The surface this nanobody covers on its target, a DUF5659 domain-containing protein from Lactococcus, runs from the amino terminus across a short helix and onto several beta strands. Leucine, methionine and aromatic side chains make much of it greasy, with lysines and an arginine among them.

Target sequence: MENLKDKMYFCYSNKQKDFLNQKGIASLFSARHAKTNKLFYVFYQSEELGQALTEFTEKKAEFFKNN

Starting nanobody: QVQLQESGGGLVAAGGSLRLSCAASGNISRIVLEGWYRQAPGKERELVASITINGITSYADSVKGRFTISRDNAKNTVYLAMASLKPEDTAVYYCAALAIESGAFRLTPRDLENYWGQGTQVTVSS

Backbone model:
């Protein structure tokens, strides 16, 4: 059985959140982590989000490769 | 706590239409995702459709083009409009919600909880 919770992506990177926002993908909500007090953003795991996350990872890898 | 109450089930002829309703009460401001599951005899419960608080919808392949999920925020109610019904759509339909646990001031991923309705029977006759 597919769980509703499995549809959530927890983003702890402001840089990644900003990238997703630039792609027109908004978080469902944000909160501070109870143990670390770090701000995190919760996104719906759409196909569009999956594609954007792959792009983000590829751009990050290419940056480190060239620098 | 969130309470979910389904309604609108019943017997309908193949090719017909039916609209299910799921009314939410309790700490409903904390709901982030709602969905409809179904369980046919001898099968596992499967997710049929979902809708986020910001209106993003998703559907199982078996119902795309025939079922529509929507929300009326004023009534705190989620609907499943079912069209072109087939005998294989016969199942108990359950409303479900994912919500942030009431009382959590700061959160972890574990503070997201699932809530279930009691289910409503849909029977599609051939």
């Amino acid at each position: 059985m597919e769980n509703l919770k499995d549809k959530m992506y927890f983003c702890y990177s402001n840089k990644q959140k900003d990238f997703l926002n630039q792609k027109g993908i908004a978080s469902l909500f944000s909160a501070r982590h109870a143990k670390t007090n770090k701000l995190f953003y919760v996104f719906y795991q759409s196909e569009e989000l999956g594609q954007a996350l792959t792009e983000f990872t590829e751009k990050k890898a290419e940056f480190f490769k060239n620098n | 706590q969130v309470q979910l109450q389904e309604s609108g089930g019943g017997l309908v002829a193949a090719g017909g239409s039916l609209r299910l309703s799921c009314a939410a009460s309790g700490n409903i401001s904390r709901i982030v995702l709602e969905g409809w599951y179904r369980q046919a005899p001898g099968k596992e419960r499967e997710l049929v459709a979902s809708i986020t608080i910001n209106g993003i919808t998703s559907y199982a392949d078996s119902v795309k083009g025939r079922f529509t999920i929507s929300r009326d925020n004023a009534k705190n109610t989620v609907y499943l409009a079912m069209a072109s019904l087939k005998p294989e759509d016969t199942a108990v339909y359950y409303c479900a919600a994912l919500a942030i646990e009431s009382g959590a001031f700061r959160l972890t991923p574990r503070d997201l909880e699932n809530y279930w309705g009691q289910g409503t029977q849909v029977t599609v006759s051939s």

Numbering is sequential along each chain, with no antibody scheme applied. At the start, the binder's CDR1 and CDR2 loops cover target L28, F29 and Y44, while its framework lies against target M1 and L4. CDR3 stretches from the helix to target R32 and A34, where it forms backbone hydrogen bonds.

All structures and rankings here come from computer predictions, and none has been confirmed by experiment. In each round, a script makes changes to the best binder so far, the incumbent, and the result is compared with it. Because the changes come in groups, their individual effects can only be inferred.

Round 1 combines S29R, F105E and R110E, and the design ranks higher, becoming the incumbent. Binder position 29 has no steady contact before or after. In CDR3, the new E105 just grazes target A31 and R32, and position 110 brushes target K5 with either side chain. Added negative charge may suit these basic neighbours, but such faint contacts do not explain the gain.

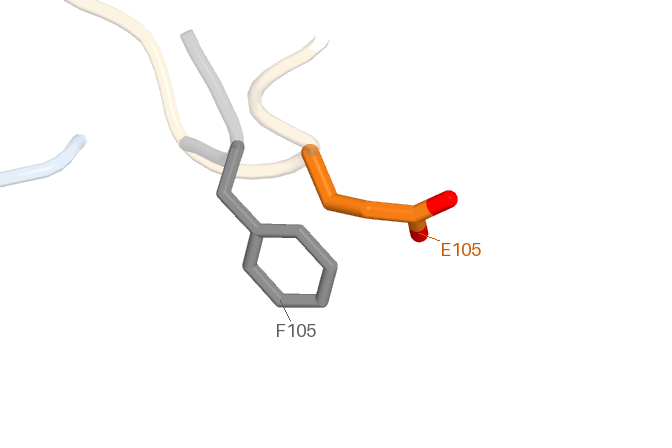
F105E, with the old side chain in gray and the new one in orange; target residues, blue in these close-ups, are too distant to appear here. Dashes in these pictures mark polar contacts in a single prediction; the text follows the consensus of the predictions, so the two can differ.

Round 2 tries G35R with R106N and ranks lower. In CDR3, N106 keeps the arginine's contacts with target R32 and A34 and hydrogen bonds to target N37. In CDR1, R35 gains a salt bridge to target E2 and a hydrogen bond to target Y44, but puts positive charge beside target K7. That repulsion, along with binder Y37 losing its hold on target L4, may outweigh the new bonds.

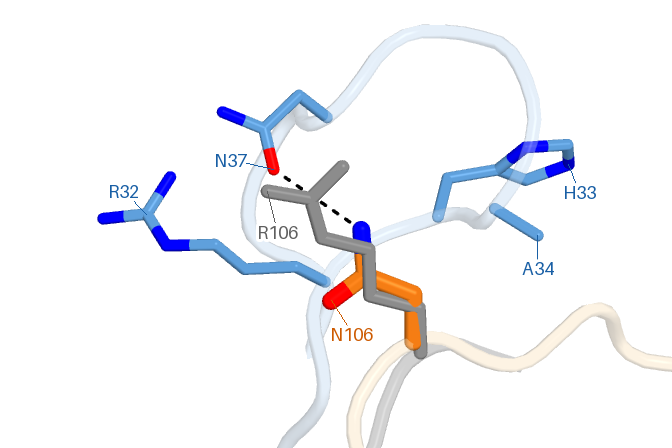
R106N beside target R32, H33, A34 and N37.

A97M and N114S, both in CDR3, also rank lower in round 3. Methionine at 97 gets no more than the alanine's glancing contact with target L4. Binder N114 rests against target N3 and hydrogen bonds to the backbone of target L4, whereas serine only skims the former. The shorter side chain probably cannot reach that backbone.

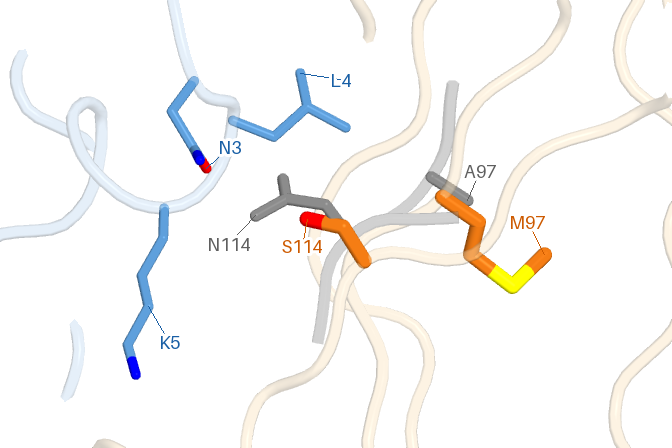
N114S and A97M near target N3, L4 and K5.

In round 4, L33Y plus R106K ranks far lower. Binder L33, in CDR1, nestles among target L4, M8 and Y44; tyrosine keeps only M8 of these and meets target L28 instead. K106 holds target A34 but lets go of R32. Binder Y37 and L47 shift from target L4 toward Y44, suggesting that the bulky ring forces the nanobody to sit differently.

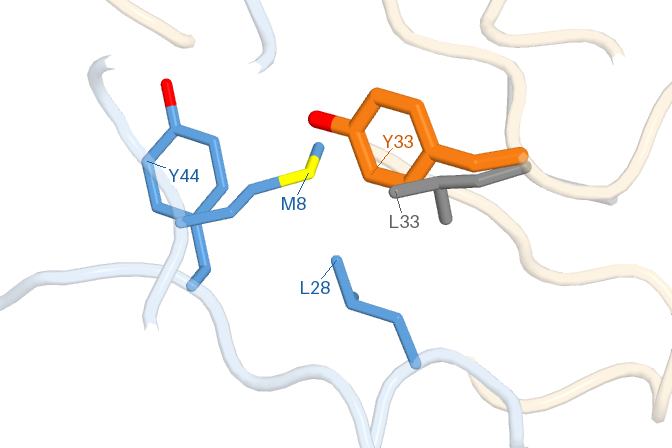
L33Y with target M8, L28 and Y44, the old binder overlaid on the new pose.

Round 5 brings L98N and L112N to CDR3, and the ranking falls far below the incumbent's. Binder L98 covers target L4, K5 and M8, and asparagine loses M8. Binder L112 lies against target K5, F10 and F29, while its replacement makes only faint contacts. Small polar amides are likely poor cover for this greasy patch.

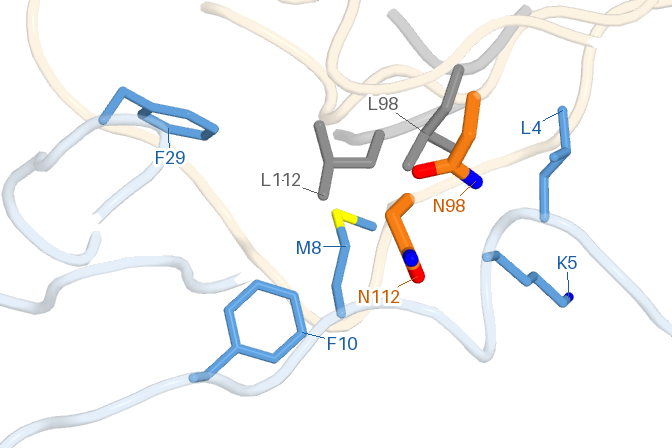
L98N and L112N among target L4, K5, M8, F10 and F29.

With L98Y and N114E, round 6 ranks far lower too. Y98 retains the leucine's partners and adds a hydrogen bond to target N3, but E114 loses its predecessor's bond to the target L4 backbone. The backbone bond from binder P109 to target K5 also goes. A larger ring may touch the same residues while unsettling the loop around it.

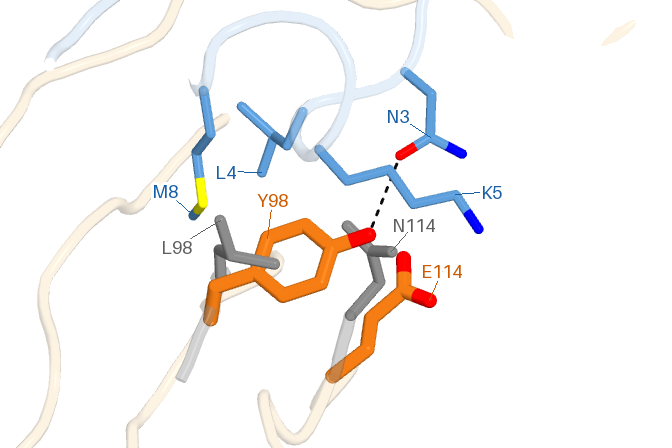
L98Y and N114E by target N3, L4, K5 and M8.

Round 7 makes the changes L33P, T52G and L107K, and ranks far lower. The complex cannot be placed with confidence, so only the old contacts offer clues. Binder L33 and T52 both lean on target Y44, and L107 pairs its backbone with target R32 and A34. Proline restricts the backbone, glycine removes a side chain and lysine brings charge to a nonpolar spot; any could be responsible.

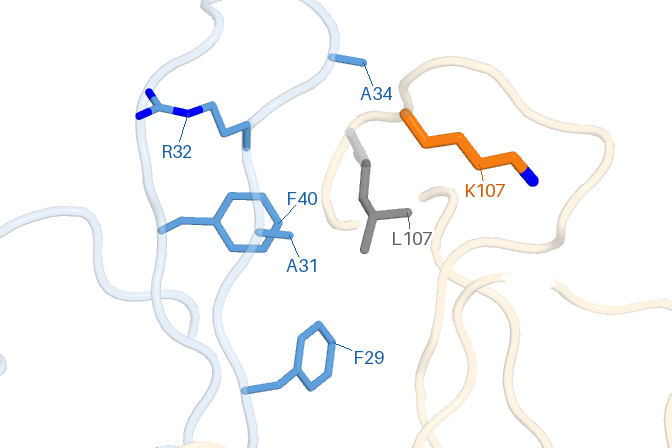
L107K with target F29, A31, R32, A34 and F40.

Round 8 pairs S58E with L107V, which ranks higher and takes over as the incumbent. In CDR2, S58 simply rests on target Y44, while glutamate also hydrogen bonds to it and forms a salt bridge with target K7. V107 keeps the backbone bonds to target R32 and A34, trading side-chain contact with target A31 for F40. Valine favors extended backbones, which may suit this strand-like pairing.

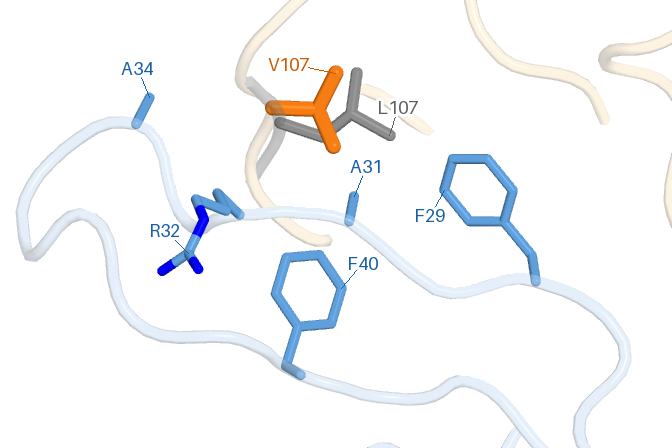
L107V against target F29, A31, R32, A34 and F40.

I100T and R106S rank far lower in round 9. Binder I100, in CDR3, sits on the ring of target F29, but the smaller, more polar threonine finds no steady partner. S106 still meets target A34, without the hydrogen bond that the incumbent's arginine makes to target N37. Both losses plausibly contribute.

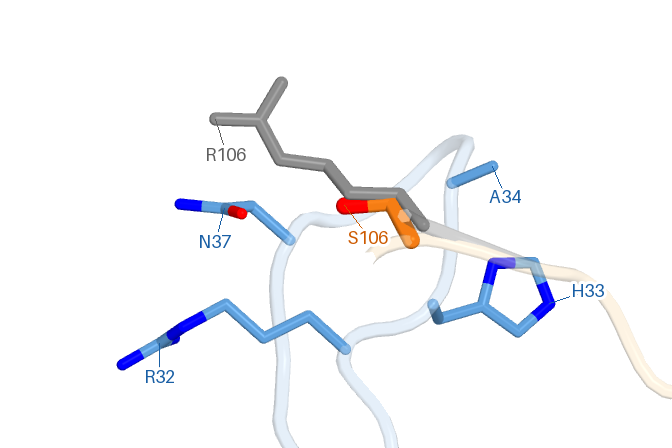
R106S near target R32, H33, A34 and N37.

Round 10, with T52W, R106E and L112D, ranks far lower as well, and its binding arrangement is too uncertain to read. Tryptophan may crowd the space binder T52 fills against target L28 and Y44. Glutamate reverses the charge beside target A34 and N37, and aspartate puts an acid where leucine covered target F10.

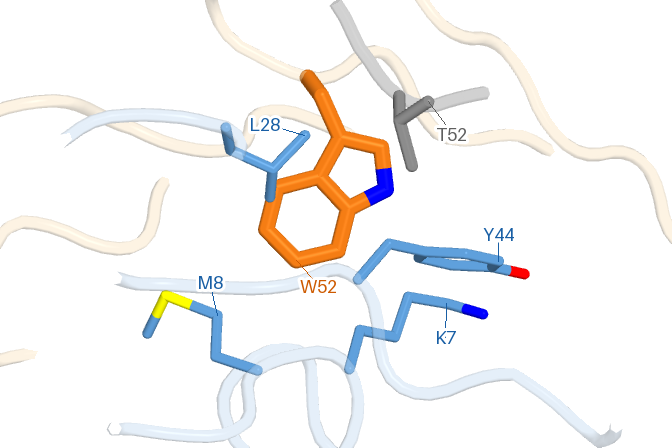
T52W with target K7, M8, L28 and Y44.

For round 11 the changes are E58N and I100L, and the design ranks about level with the incumbent, which stays. L100 preserves the contact with target F29, as a similar hydrophobe might. N58 gives up both the salt bridge to target K7 and the hydrogen bond to target Y44. Unless the leucine compensates, those bonds matter less than their appearance in round 8 suggests.

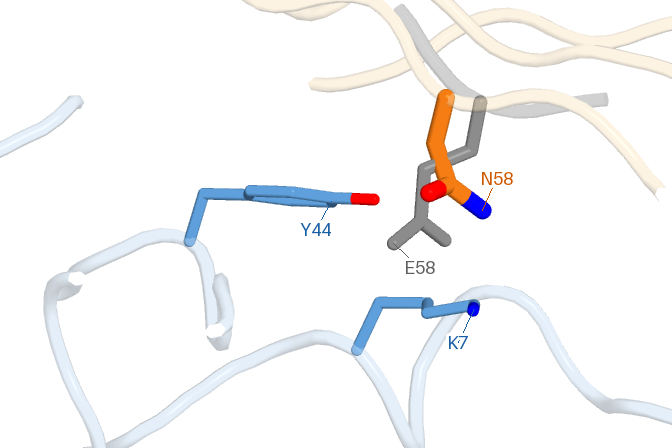
E58N beside target K7 and Y44.

L33V with S50T leaves the ranking about unchanged in round 12, and neither is kept. V33 loses target K7 but still reaches target L4, M8 and Y44, so a smaller aliphatic side chain seems acceptable. In CDR2, T50 turns a marginal contact with target Y44 into close contact and a hydrogen bond, with no clear net benefit.

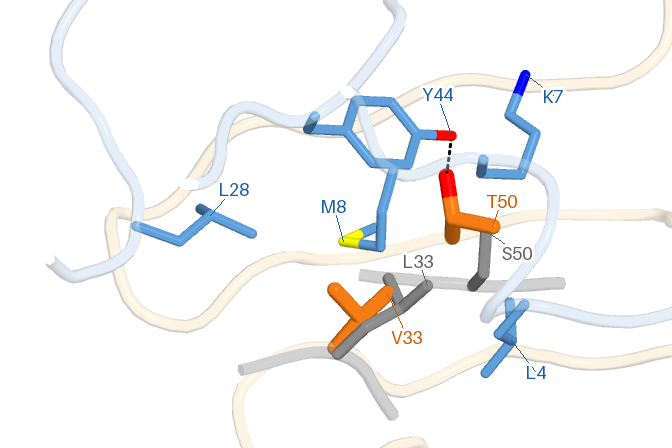
L33V and S50T among target L4, K7, M8, L28 and Y44.

Round 13 introduces R30Y, A97V and L98Q, and ranks far lower. In CDR1, Y30 settles against target F29, which arginine only brushed, while V97 loses alanine's faint contact with target L4. Q98 keeps target L4 but drops K5 and M8. As in round 5, an amide at 98 appears to leave part of the hydrophobic patch poorly covered.

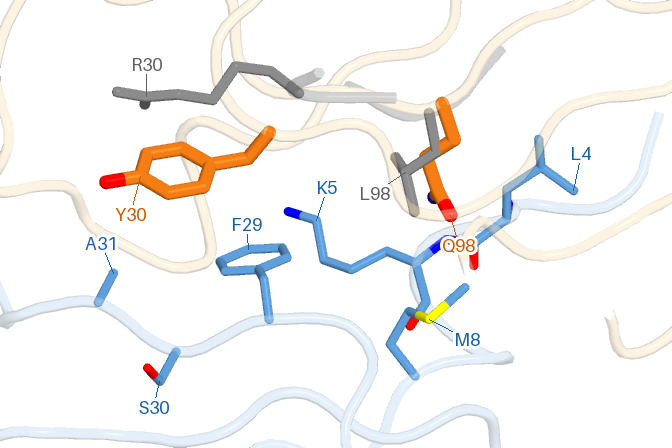
L98Q and R30Y with target L4, K5, M8 and F29.

R106G and V107F put round 14 far lower than the incumbent. G106 loses the hydrogen bond to target N37 and hardly reaches target A34. F107 spreads over target F29, A31 and F40, yet the backbone pairing with target R32 disappears, leaving that with A34. A flexible glycine next to a large ring may disturb the alignment of the two backbones.

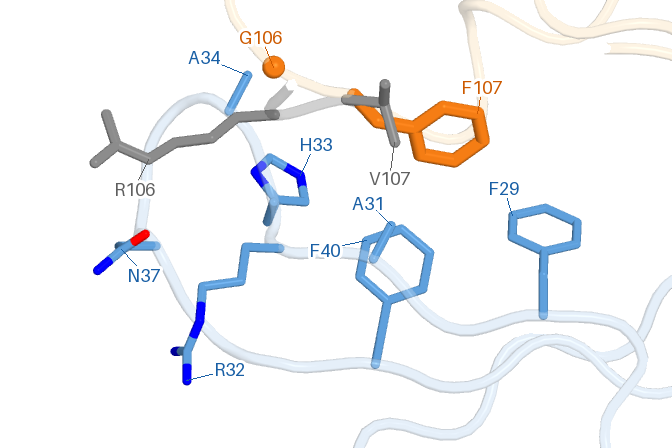
V107F and R106G along target F29, A31, R32, A34, N37 and F40.

In round 15, S50Y and T108D rank far lower. Y50 lies against target Y44 and hydrogen bonds to it, and D108 swaps threonine's contacts with target H33 and A34 for a salt bridge to target K35. Meanwhile, the binder's framework residues Y37 and L47 lose contacts around the target's amino terminus. The tyrosine's bulk may push that side away, though the aspartate could also be costly.

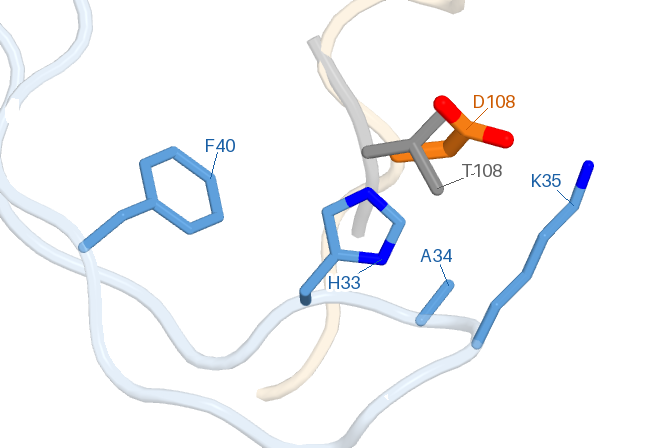
T108D near target H33, A34, K35 and F40.

Round 16 tests R30K and L112F; the pair ranks higher and becomes the incumbent. K30 rests on target F29, which R30 only grazed, and binder R29 now joins it. F112 keeps the backbone bond to target K5, while its side chain moves from target K5 and F10 to F29 and V42. Fuller coverage of the target's F29 ring is a plausible source of the gain.

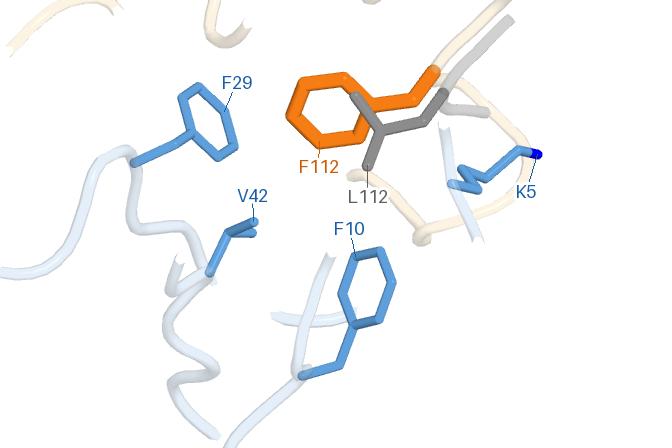
L112F with target K5, F10, F29 and V42.

P109R with F112L ranks lower in round 17. R109 keeps proline's backbone bond to target K5 and its contact with target F10, but loses target F40. Leucine at 112 returns to target F10, leaving F29 and V42. This fits a preference for phenylalanine there, although losing the rigid proline could also loosen CDR3.

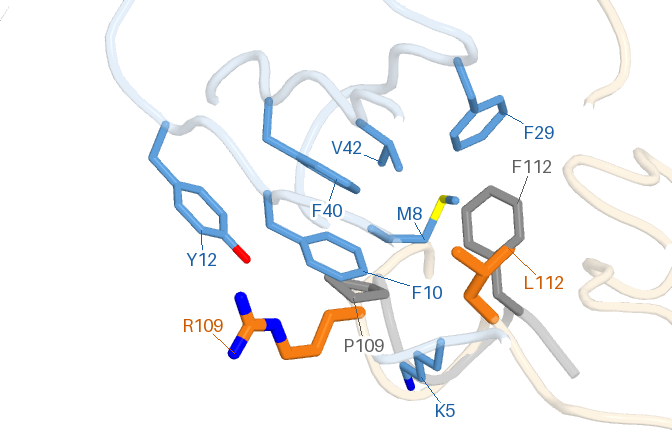
P109R and F112L among target K5, F10, F29, F40 and V42.

Round 18 uses L98V and V107S, and the result ranks far lower. V98 touches the same target L4, K5 and M8 as leucine, though perhaps less snugly. S107 maintains the backbone bonds to target R32 and A34 but loses valine's contacts with target F29 and F40. Backbone pairing alone may be insufficient without a hydrophobic side chain to support it.

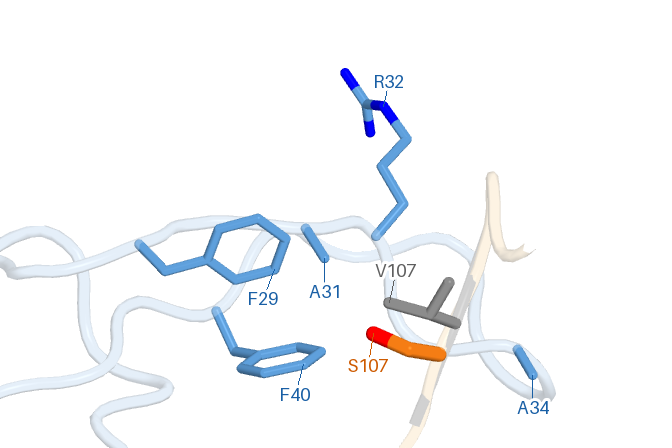
V107S beside target F29, A31, R32, A34 and F40.

V107A and F112T, in round 19, rank far lower. No reliable arrangement of the complex emerges, so the new contacts are unknown. Both changes shrink binder side chains that covered target F29, with V107 also reaching target F40 and F112 target V42. Together they probably remove too much nonpolar surface.

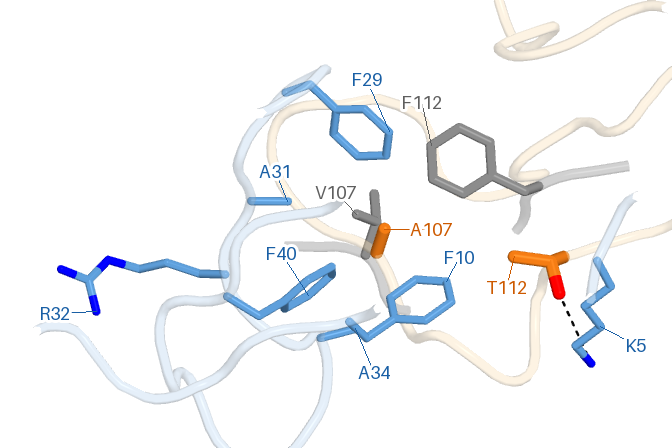
V107A and F112T with target K5, F10, F29, R32, A34 and F40.

The best design overall is the one from round 16, carrying S29R, R30K, S58E, F105E, L107V, R110E and L112F. It ranks far higher than the starting nanobody, and its predicted interface is confident.

Final nanobody: QVQLQESGGGLVAAGGSLRLSCAASGNIRKIVLEGWYRQAPGKERELVASITINGITEYADSVKGRFTISRDNAKNTVYLAMASLKPEDTAVYYCAALAIESGAERVTPEDFENYWGQGTQVTVSS

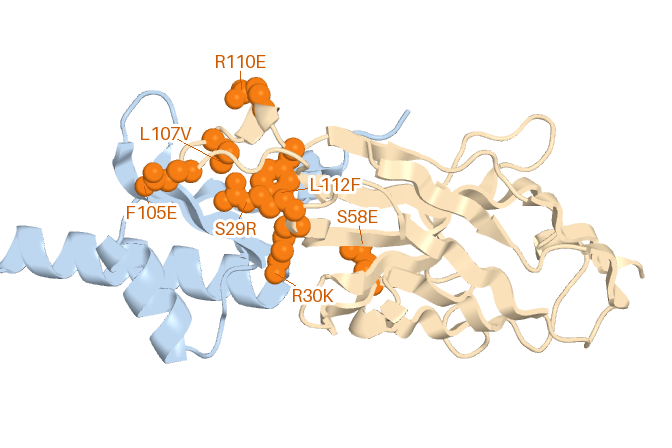
The whole final complex, with the target pale blue, the binder pale orange and side chains that differ from the start as orange spheres.

For this target, the predictions favor well-fitted hydrophobic side chains, mostly in CDR3. Binder position 98 does best as leucine over target L4, K5 and M8; designs with smaller, larger or polar replacements all rank far lower. Around target F29, the favored set is isoleucine or leucine at 100, valine at 107 and phenylalanine at 112, with V107 also pairing its backbone with target R32 and A34. Binder 33 appears to need leucine or valine against target M8 and Y44, with a compact T52 nearby and serine or threonine at 50.

Around that core, the predictions favor keeping binder R106 by target N37, P109 over target F10 and F40, and N114 at the start of the target's helix. Glutamate at binder 58 complements target K7, though it may be dispensable. The things to avoid are polar or tiny residues at the hydrophobic positions, bulky rings at binder 33, 50, 52, 98 or 107, and positive charge beside target K7. In these models, a new salt bridge or hydrogen bond is no assurance of a higher rank when the surrounding fit is lost.